# Side-chain swaps in a nanobody designed against FliT

The starting design was a 125-residue nanobody that lay against a helical face of the flagellar protein FliT from Gammaproteobacteria, mainly through its CDR3 loop. Every structure and binding outcome here was computed, and none was measured.

Target sequence: MTFTADGWAQRIKLLRLMSVEMLELAQAGGWDQVTEWEAKRRRLLEELFQQTPPAELAPALEEAARAALASDARLLELACEERDRLGDYLKSFGQGRRVRHAYQTF

Starting nanobody: QVQLQESGGGLVQAGGSLRLSCAASGHISRIENIGWFRQAPGKEREFVGAINWRGGSTSYADSVKDRFTISRDNAKNTVYLEMNNLKPEDTAVYYCAAELVDLGNIPNEGYYGYWGQGTQVTVSS

Residues are numbered sequentially along each chain, without an antibody scheme. The nanobody's L100, V101, L103 and Y114 covered a surface that included the target's hydrophobic L14, L17 and W37. Around it, the nanobody made polar contacts with the target's acidic E21 and E24 and basic R11 and K40. All swaps were in the nanobody, and each variant was built from, and compared with, the best design so far.

## 1. G113R/Y114F

The backbone of G113 hydrogen-bonded to target W37, while Y114 leaned on that tryptophan and hydrogen-bonded to target E21. Together, G113R/Y114F was predicted to be very harmful, leaving no reliable bound structure. Arginine may have crowded a space suited to glycine, but neither swap was tested alone.

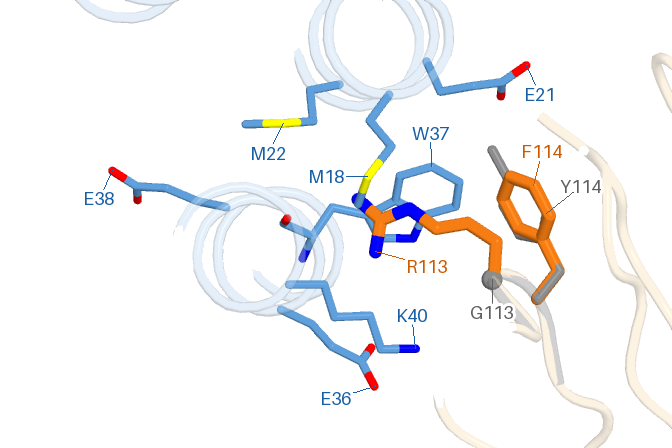
G113R/Y114F overlaid on the earlier pose near target E21, W37 and K40, with old side chains gray, new ones orange and target residues blue. These views use one predicted model apiece and draw its polar contacts as dashes; the text follows the consensus of the predictions, so the two can differ.

## 2. R54G/P107R/N108D

R54G/P107R/N108D changed one CDR2 and two CDR3 residues, none in steady contact with FliT. The combination was predicted to be severely harmful, and the nanobody could no longer be placed with confidence. The contacts did not explain this, although losing a proline can alter a loop's shape.

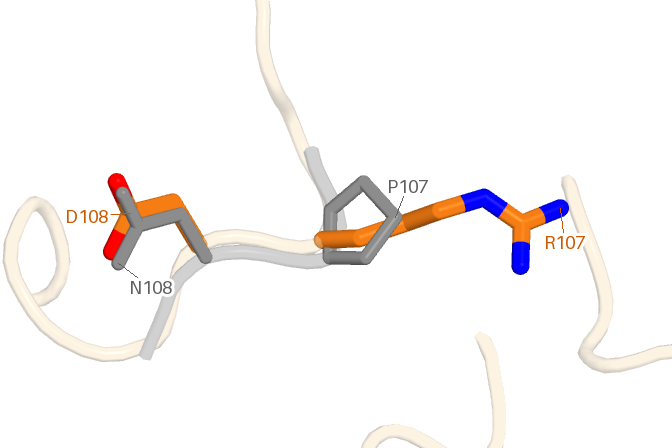
P107R/N108D overlaid on the earlier pose, with no target residue near enough to draw.

## 3. L100I/V101F

L100I/V101F replaced a leucine resting on target L17, E21 and W37 and a valine nestled among target Q10, K13 and L14. The predicted effect was very harmful, with no trustworthy pose. Both positions stayed hydrophobic, so shape or size was the likelier problem.

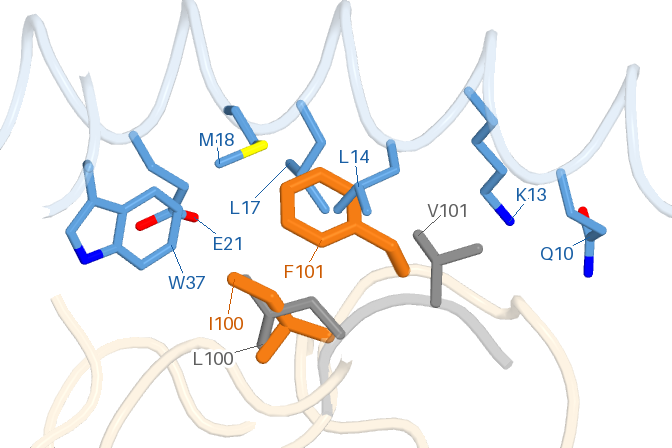
L100I/V101F overlaid on the earlier pose beside target Q10, K13, L14, L17 and W37.

## 4. V101Y/L103M

V101 and L103 both touched target Q10 and L14, with L103 also reaching target R11. Swapping them as V101Y/L103M was predicted to do great harm, and the binding mode became uncertain. Tyrosine may have been too large for the valine's site, though methionine could have contributed.

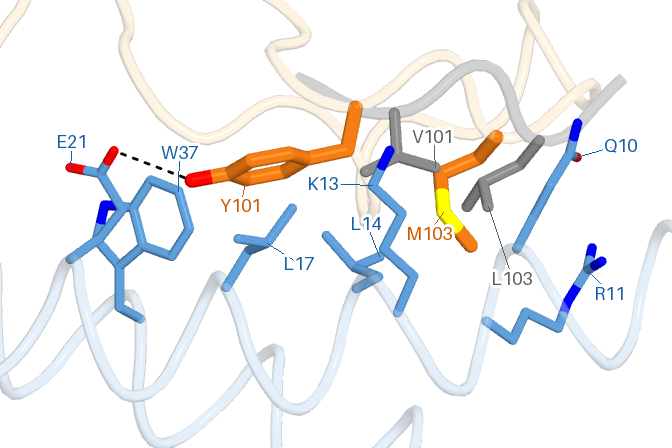
V101Y/L103M near target Q10, R11, K13 and L14.

## 5. L100V/Y111I

L100V/Y111I shortened the leucine lying against target L17 and W37 and replaced the tyrosine that hydrogen-bonded to target R11. This pair was predicted to be strongly harmful. No dependable complex emerged, perhaps because the shorter side chains could not reach their partners.

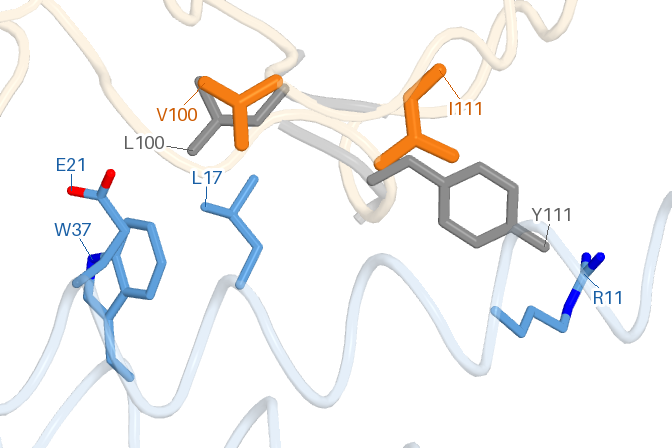
L100V/Y111I overlaid on the earlier pose with target R11, L17, E21 and W37.

## 6. G110D/Y112I

G110 had no steady partner, and Y112 hydrogen-bonded through its backbone to target K40. G110D/Y112I was predicted to be helpful and replaced the start as the best design so far.

D110 formed a salt bridge with target R43, while I112 kept the backbone bond. Nearby, Y111 traded its hydrogen bond to target R11 for one to E47 and settled against target L14 and L44. L103 lost contact with target L14, and G113 lost its bond to target W37. The new charge pair plausibly drove the gain, though the swaps were not separated.

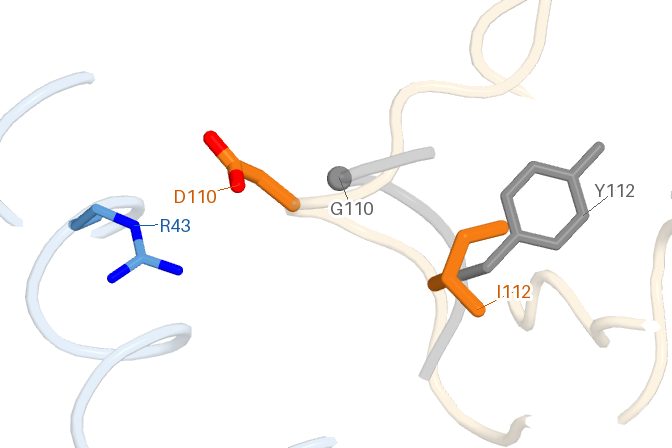
G110D/Y112I with target R43.

## 7. Y114L

Y114L removed the ring that touched target E21 and W37, along with its hydrogen bond to E21. The swap was predicted to help and was carried forward. Leucine still lay against target W37, and new hydrogen bonds linked nanobody Q1, V2 and E109 to target L25, E21 and K40, respectively, although Q1 lost its bond to E21. Hydrophobic contact with the tryptophan apparently mattered more than the hydroxyl.

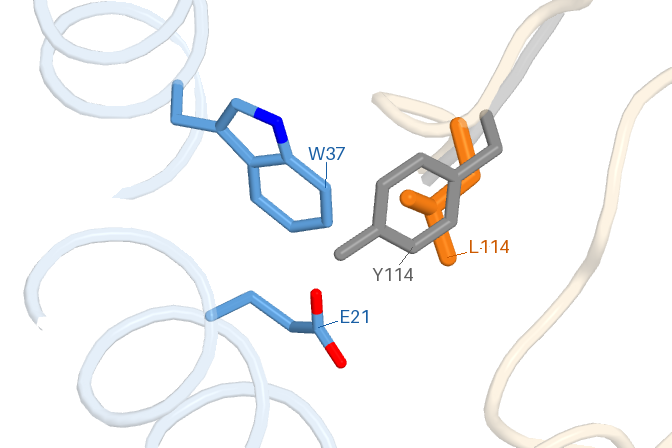
Y114L beside target E21 and W37.

## 8. L103T/I112F/L114Y

Before L103T/I112F/L114Y, L103 touched target Q10 and R11, I112 made the backbone bond to target K40, and L114 rested on target W37. Predicted to be helpful, this variant became the best design so far.

T103 made a backbone hydrogen bond to target R11, F112 kept the bond to K40, and the restored Y114 again engaged target E21 and W37. D110 and Y111 added packing against target K40 and R11, while the nanobody's N-terminus lost hydrogen bonds. Since the swaps came together, this did not show that tyrosine beat leucine at 114.

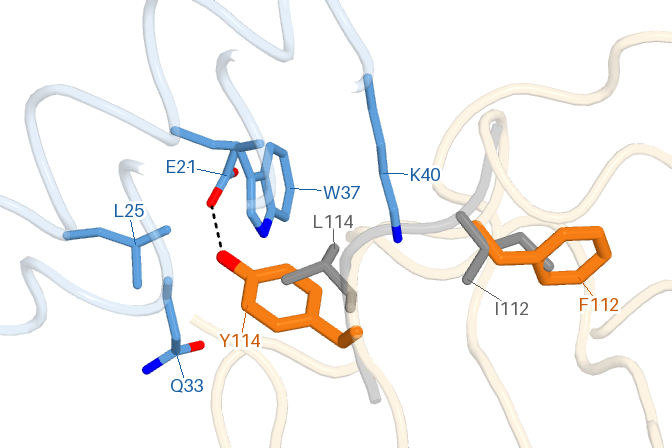
I112F/L114Y near target E21, W37 and K40.

## 9. V101P/D110G/Y111F

V101P/D110G/Y111F altered the valine beside target Q10, K13 and L14, the aspartate paired with target R43, and the tyrosine now hydrogen-bonded to both target R11 and E47. It was predicted to be very harmful, with no credible pose. Lost polar contacts and proline's constraint on the backbone were all possible causes.

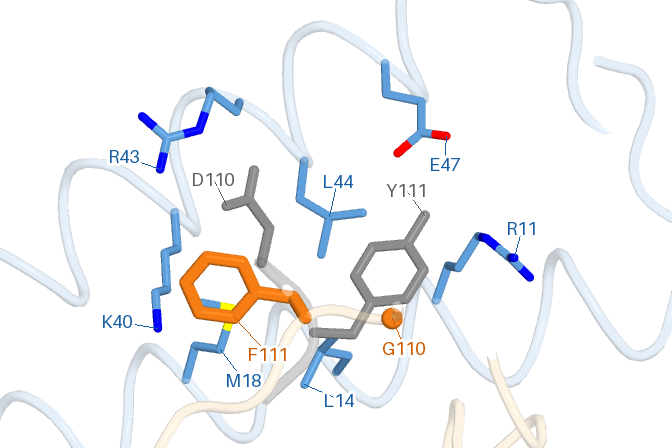
D110G/Y111F overlaid on the earlier pose near target R11, K40, R43 and E47.

## 10. D110G/G113A

D110 touched target K40 and paired with R43, and the backbone of G113 was again bonded to target W37. The prediction for D110G/G113A was one of severe harm. A113 kept its bond and added packing against the tryptophan, but G110 only grazed target K40. The missing salt bridge seemed the likelier cause, although alanine was not cleared.

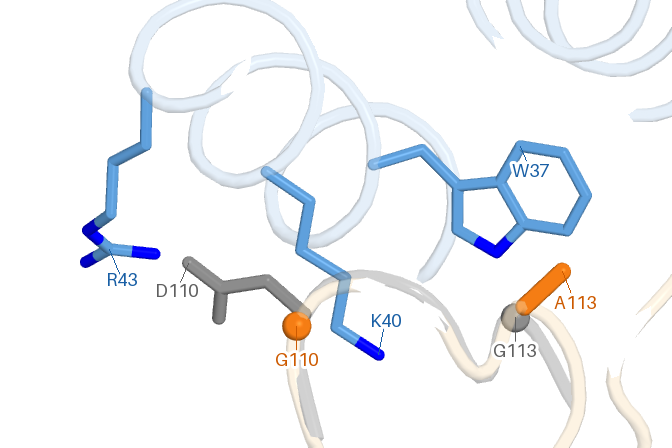
D110G/G113A with target W37, K40 and R43.

## 11. Y111F

Y111F removed only the hydroxyl from a tyrosine that hydrogen-bonded to target R11 and E47. This was predicted to be very harmful. The ring still lay against target R11 and L14, but the hydrogen bonds vanished, and D110 stopped packing against target K40. The hydroxyl, able to both donate and accept, probably anchored the loop between oppositely charged target residues.

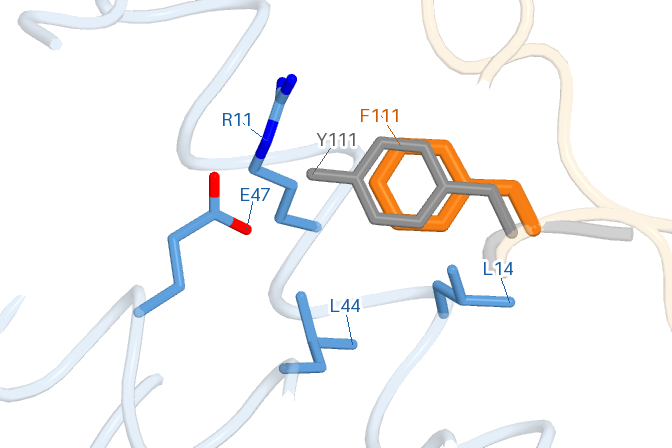
Y111F among target R11, L14, L44 and E47.

## 12. R30L/I106V

R30, in CDR1, formed salt bridges with target E21 and E24, whereas I106 had no steady contact. R30L/I106V was predicted to be helpful, and both swaps were kept. L30 merely brushed target E21, as V106 did target R11. D102 gained a backbone hydrogen bond to target Q10, while L100 eased away from target E21. These contacts did not clearly explain the gain, but the CDR1 salt bridges appeared dispensable.

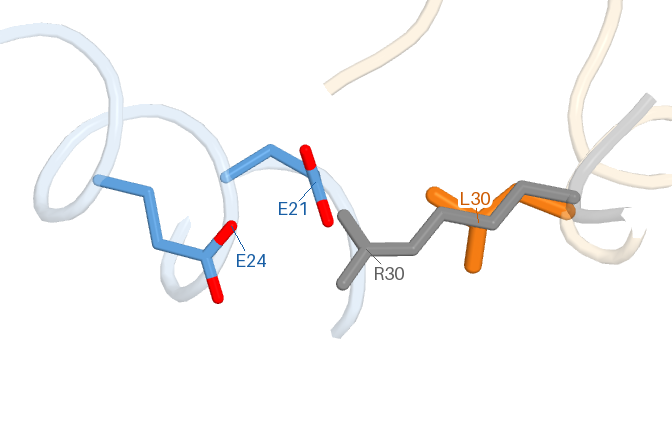
R30L beside target E21 and E24.

## 13. Y114K

Y114K put a positive charge where tyrosine hydrogen-bonded to target E21 and rested on W37. The swap was predicted to be highly harmful, and no reliable pose remained. Given that leucine had worked here, a possible charge pair seemed a poor substitute for hydrophobic cover of the tryptophan.

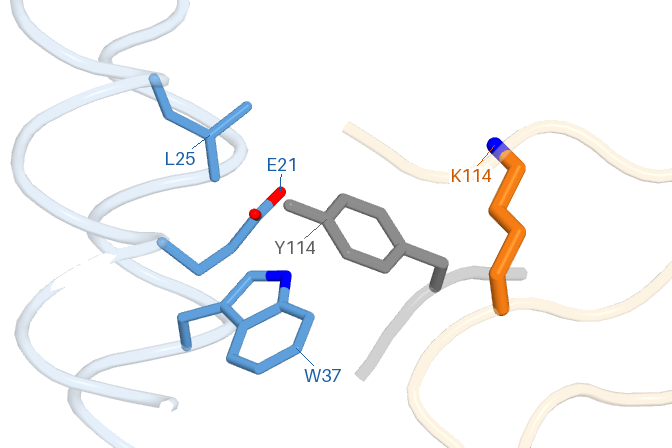
Y114K near target E21, L25 and W37.

## 14. Y111W/F112L

Y111 bridged target R11 and E47, and the backbone of F112 held target K40. Y111W/F112L was predicted to cause major harm, leaving the nanobody's placement unresolved. Tryptophan is bulkier and lacks the hydroxyl, which fitted the Y111F result, though F112L may have shared the blame.

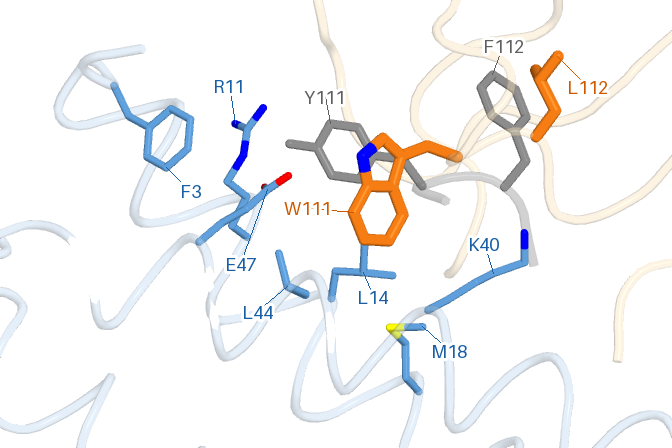
Y111W/F112L near target R11, L14, K40 and E47.

## 15. V101Y

V101Y, this time alone, enlarged the residue tucked against target Q10, K13 and L14. It was predicted to be very harmful, with no convincing complex. This spot on the helix probably lacked room for an aromatic ring, consistent with the earlier phenylalanine and tyrosine variants.

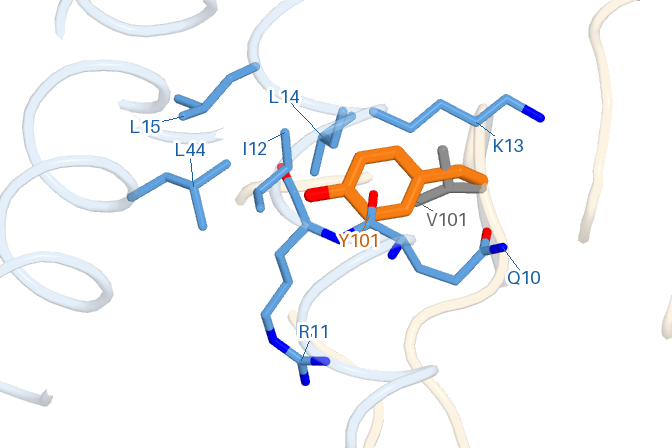
V101Y overlaid on the earlier pose beside target Q10, K13 and L14.

## 16. L30K/T103D/D110S

L30K/T103D/D110S replaced residues that skimmed target E21, rested on target R11 and paired with target R43, respectively. The set was predicted to be strongly harmful. K30 formed salt bridges with target E21 and E24, as did D103 with target R11, but S110 made only faint contacts, and V101 and D102 lost their hold on target Q10. New charge pairs apparently could not offset these losses.

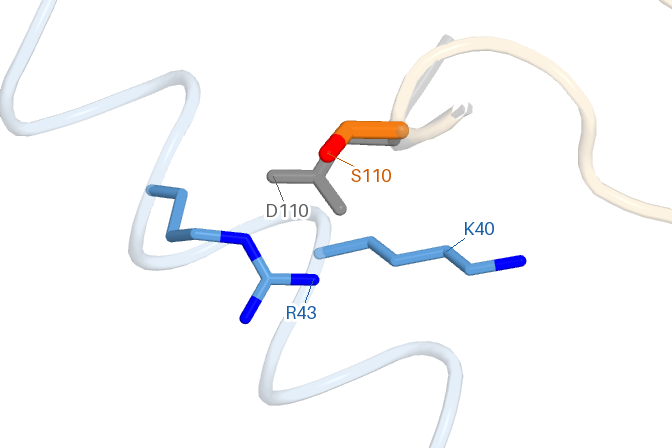
D110S with target K40 and R43.

## 17. E109Y

E109Y replaced a glutamate in glancing contact with target K40. It was predicted to be harmful, though less so than the other setbacks. Tyrosine packed against that lysine, and Q1 gained a backbone hydrogen bond to target E21. A negative charge near the target's basic K40 and R43 may have been worth more than the added contact.

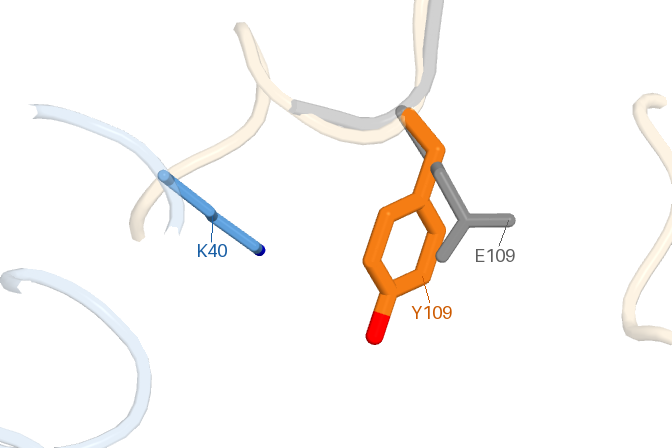
E109Y beside target K40.

## 18. L100F/T103S/Y114R

L100 now only lightly touched target L17, E21 and W37, T103 rested on target R11, and Y114 engaged target E21 and W37. L100F/T103S/Y114R was predicted to be very harmful.

The pose shifted. F100 met target L17, S103 had no steady partner, and R114 paired with target E21 but left W37. F112 lost its bond to target K40, which now lay near the nanobody's framework R45. Lost packing and repulsion between these positive charges may both have contributed.

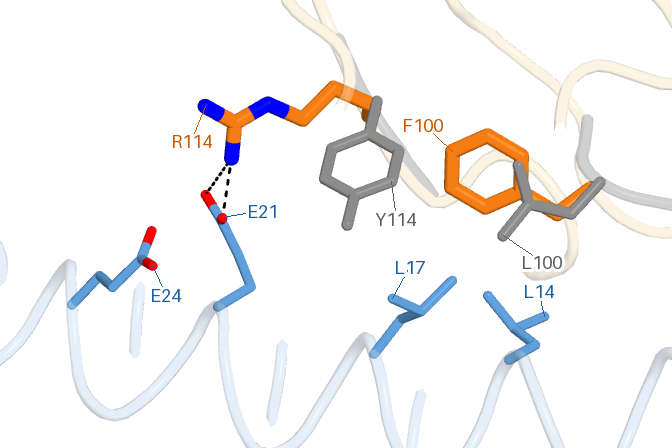
L100F/Y114R near target L14, L17, E21 and E24, with the old binder overlaid on the new pose.

## The best design and what FliT wants from a binder

Variant 12 was the best overall, predicted to be a large improvement on the start. Its net changes were R30L/L103T/I106V/G110D/Y112F.

Final nanobody: QVQLQESGGGLVQAGGSLRLSCAASGHISLIENIGWFRQAPGKEREFVGAINWRGGSTSYADSVKDRFTISRDNAKNTVYLEMNNLKPEDTAVYYCAAELVDTGNVPNEDYFGYWGQGTQVTVSS

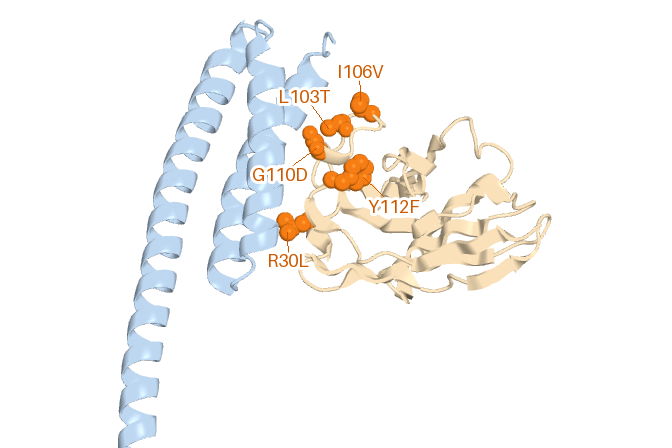
The final complex, with FliT pale blue, the nanobody pale orange and side chains that differ from the start as orange spheres.

The predictions favor an interface carried by CDR3: a compact valine at 101 against target Q10, K13 and L14, an aspartate at 110 for target R43, and a tyrosine at 111 whose hydroxyl reaches target R11 and E47. At 114 they favor tyrosine or leucine over target W37. Threonine at 103 fits against target R11, and backbone hydrogen bonds from 102, 112 and 113 to target Q10, K40 and W37 support the loop.

They disfavor aromatic rings at 101, positive charge at 114, and loss of the acid at 110 or the hydroxyl at 111. Glutamate is preferred to tyrosine at 109. L100 and G113 also look worth keeping, though they were only changed alongside other residues. Extra salt bridges to the target's E21 and E24 brought no predicted benefit in variants that gave up central CDR3 contacts.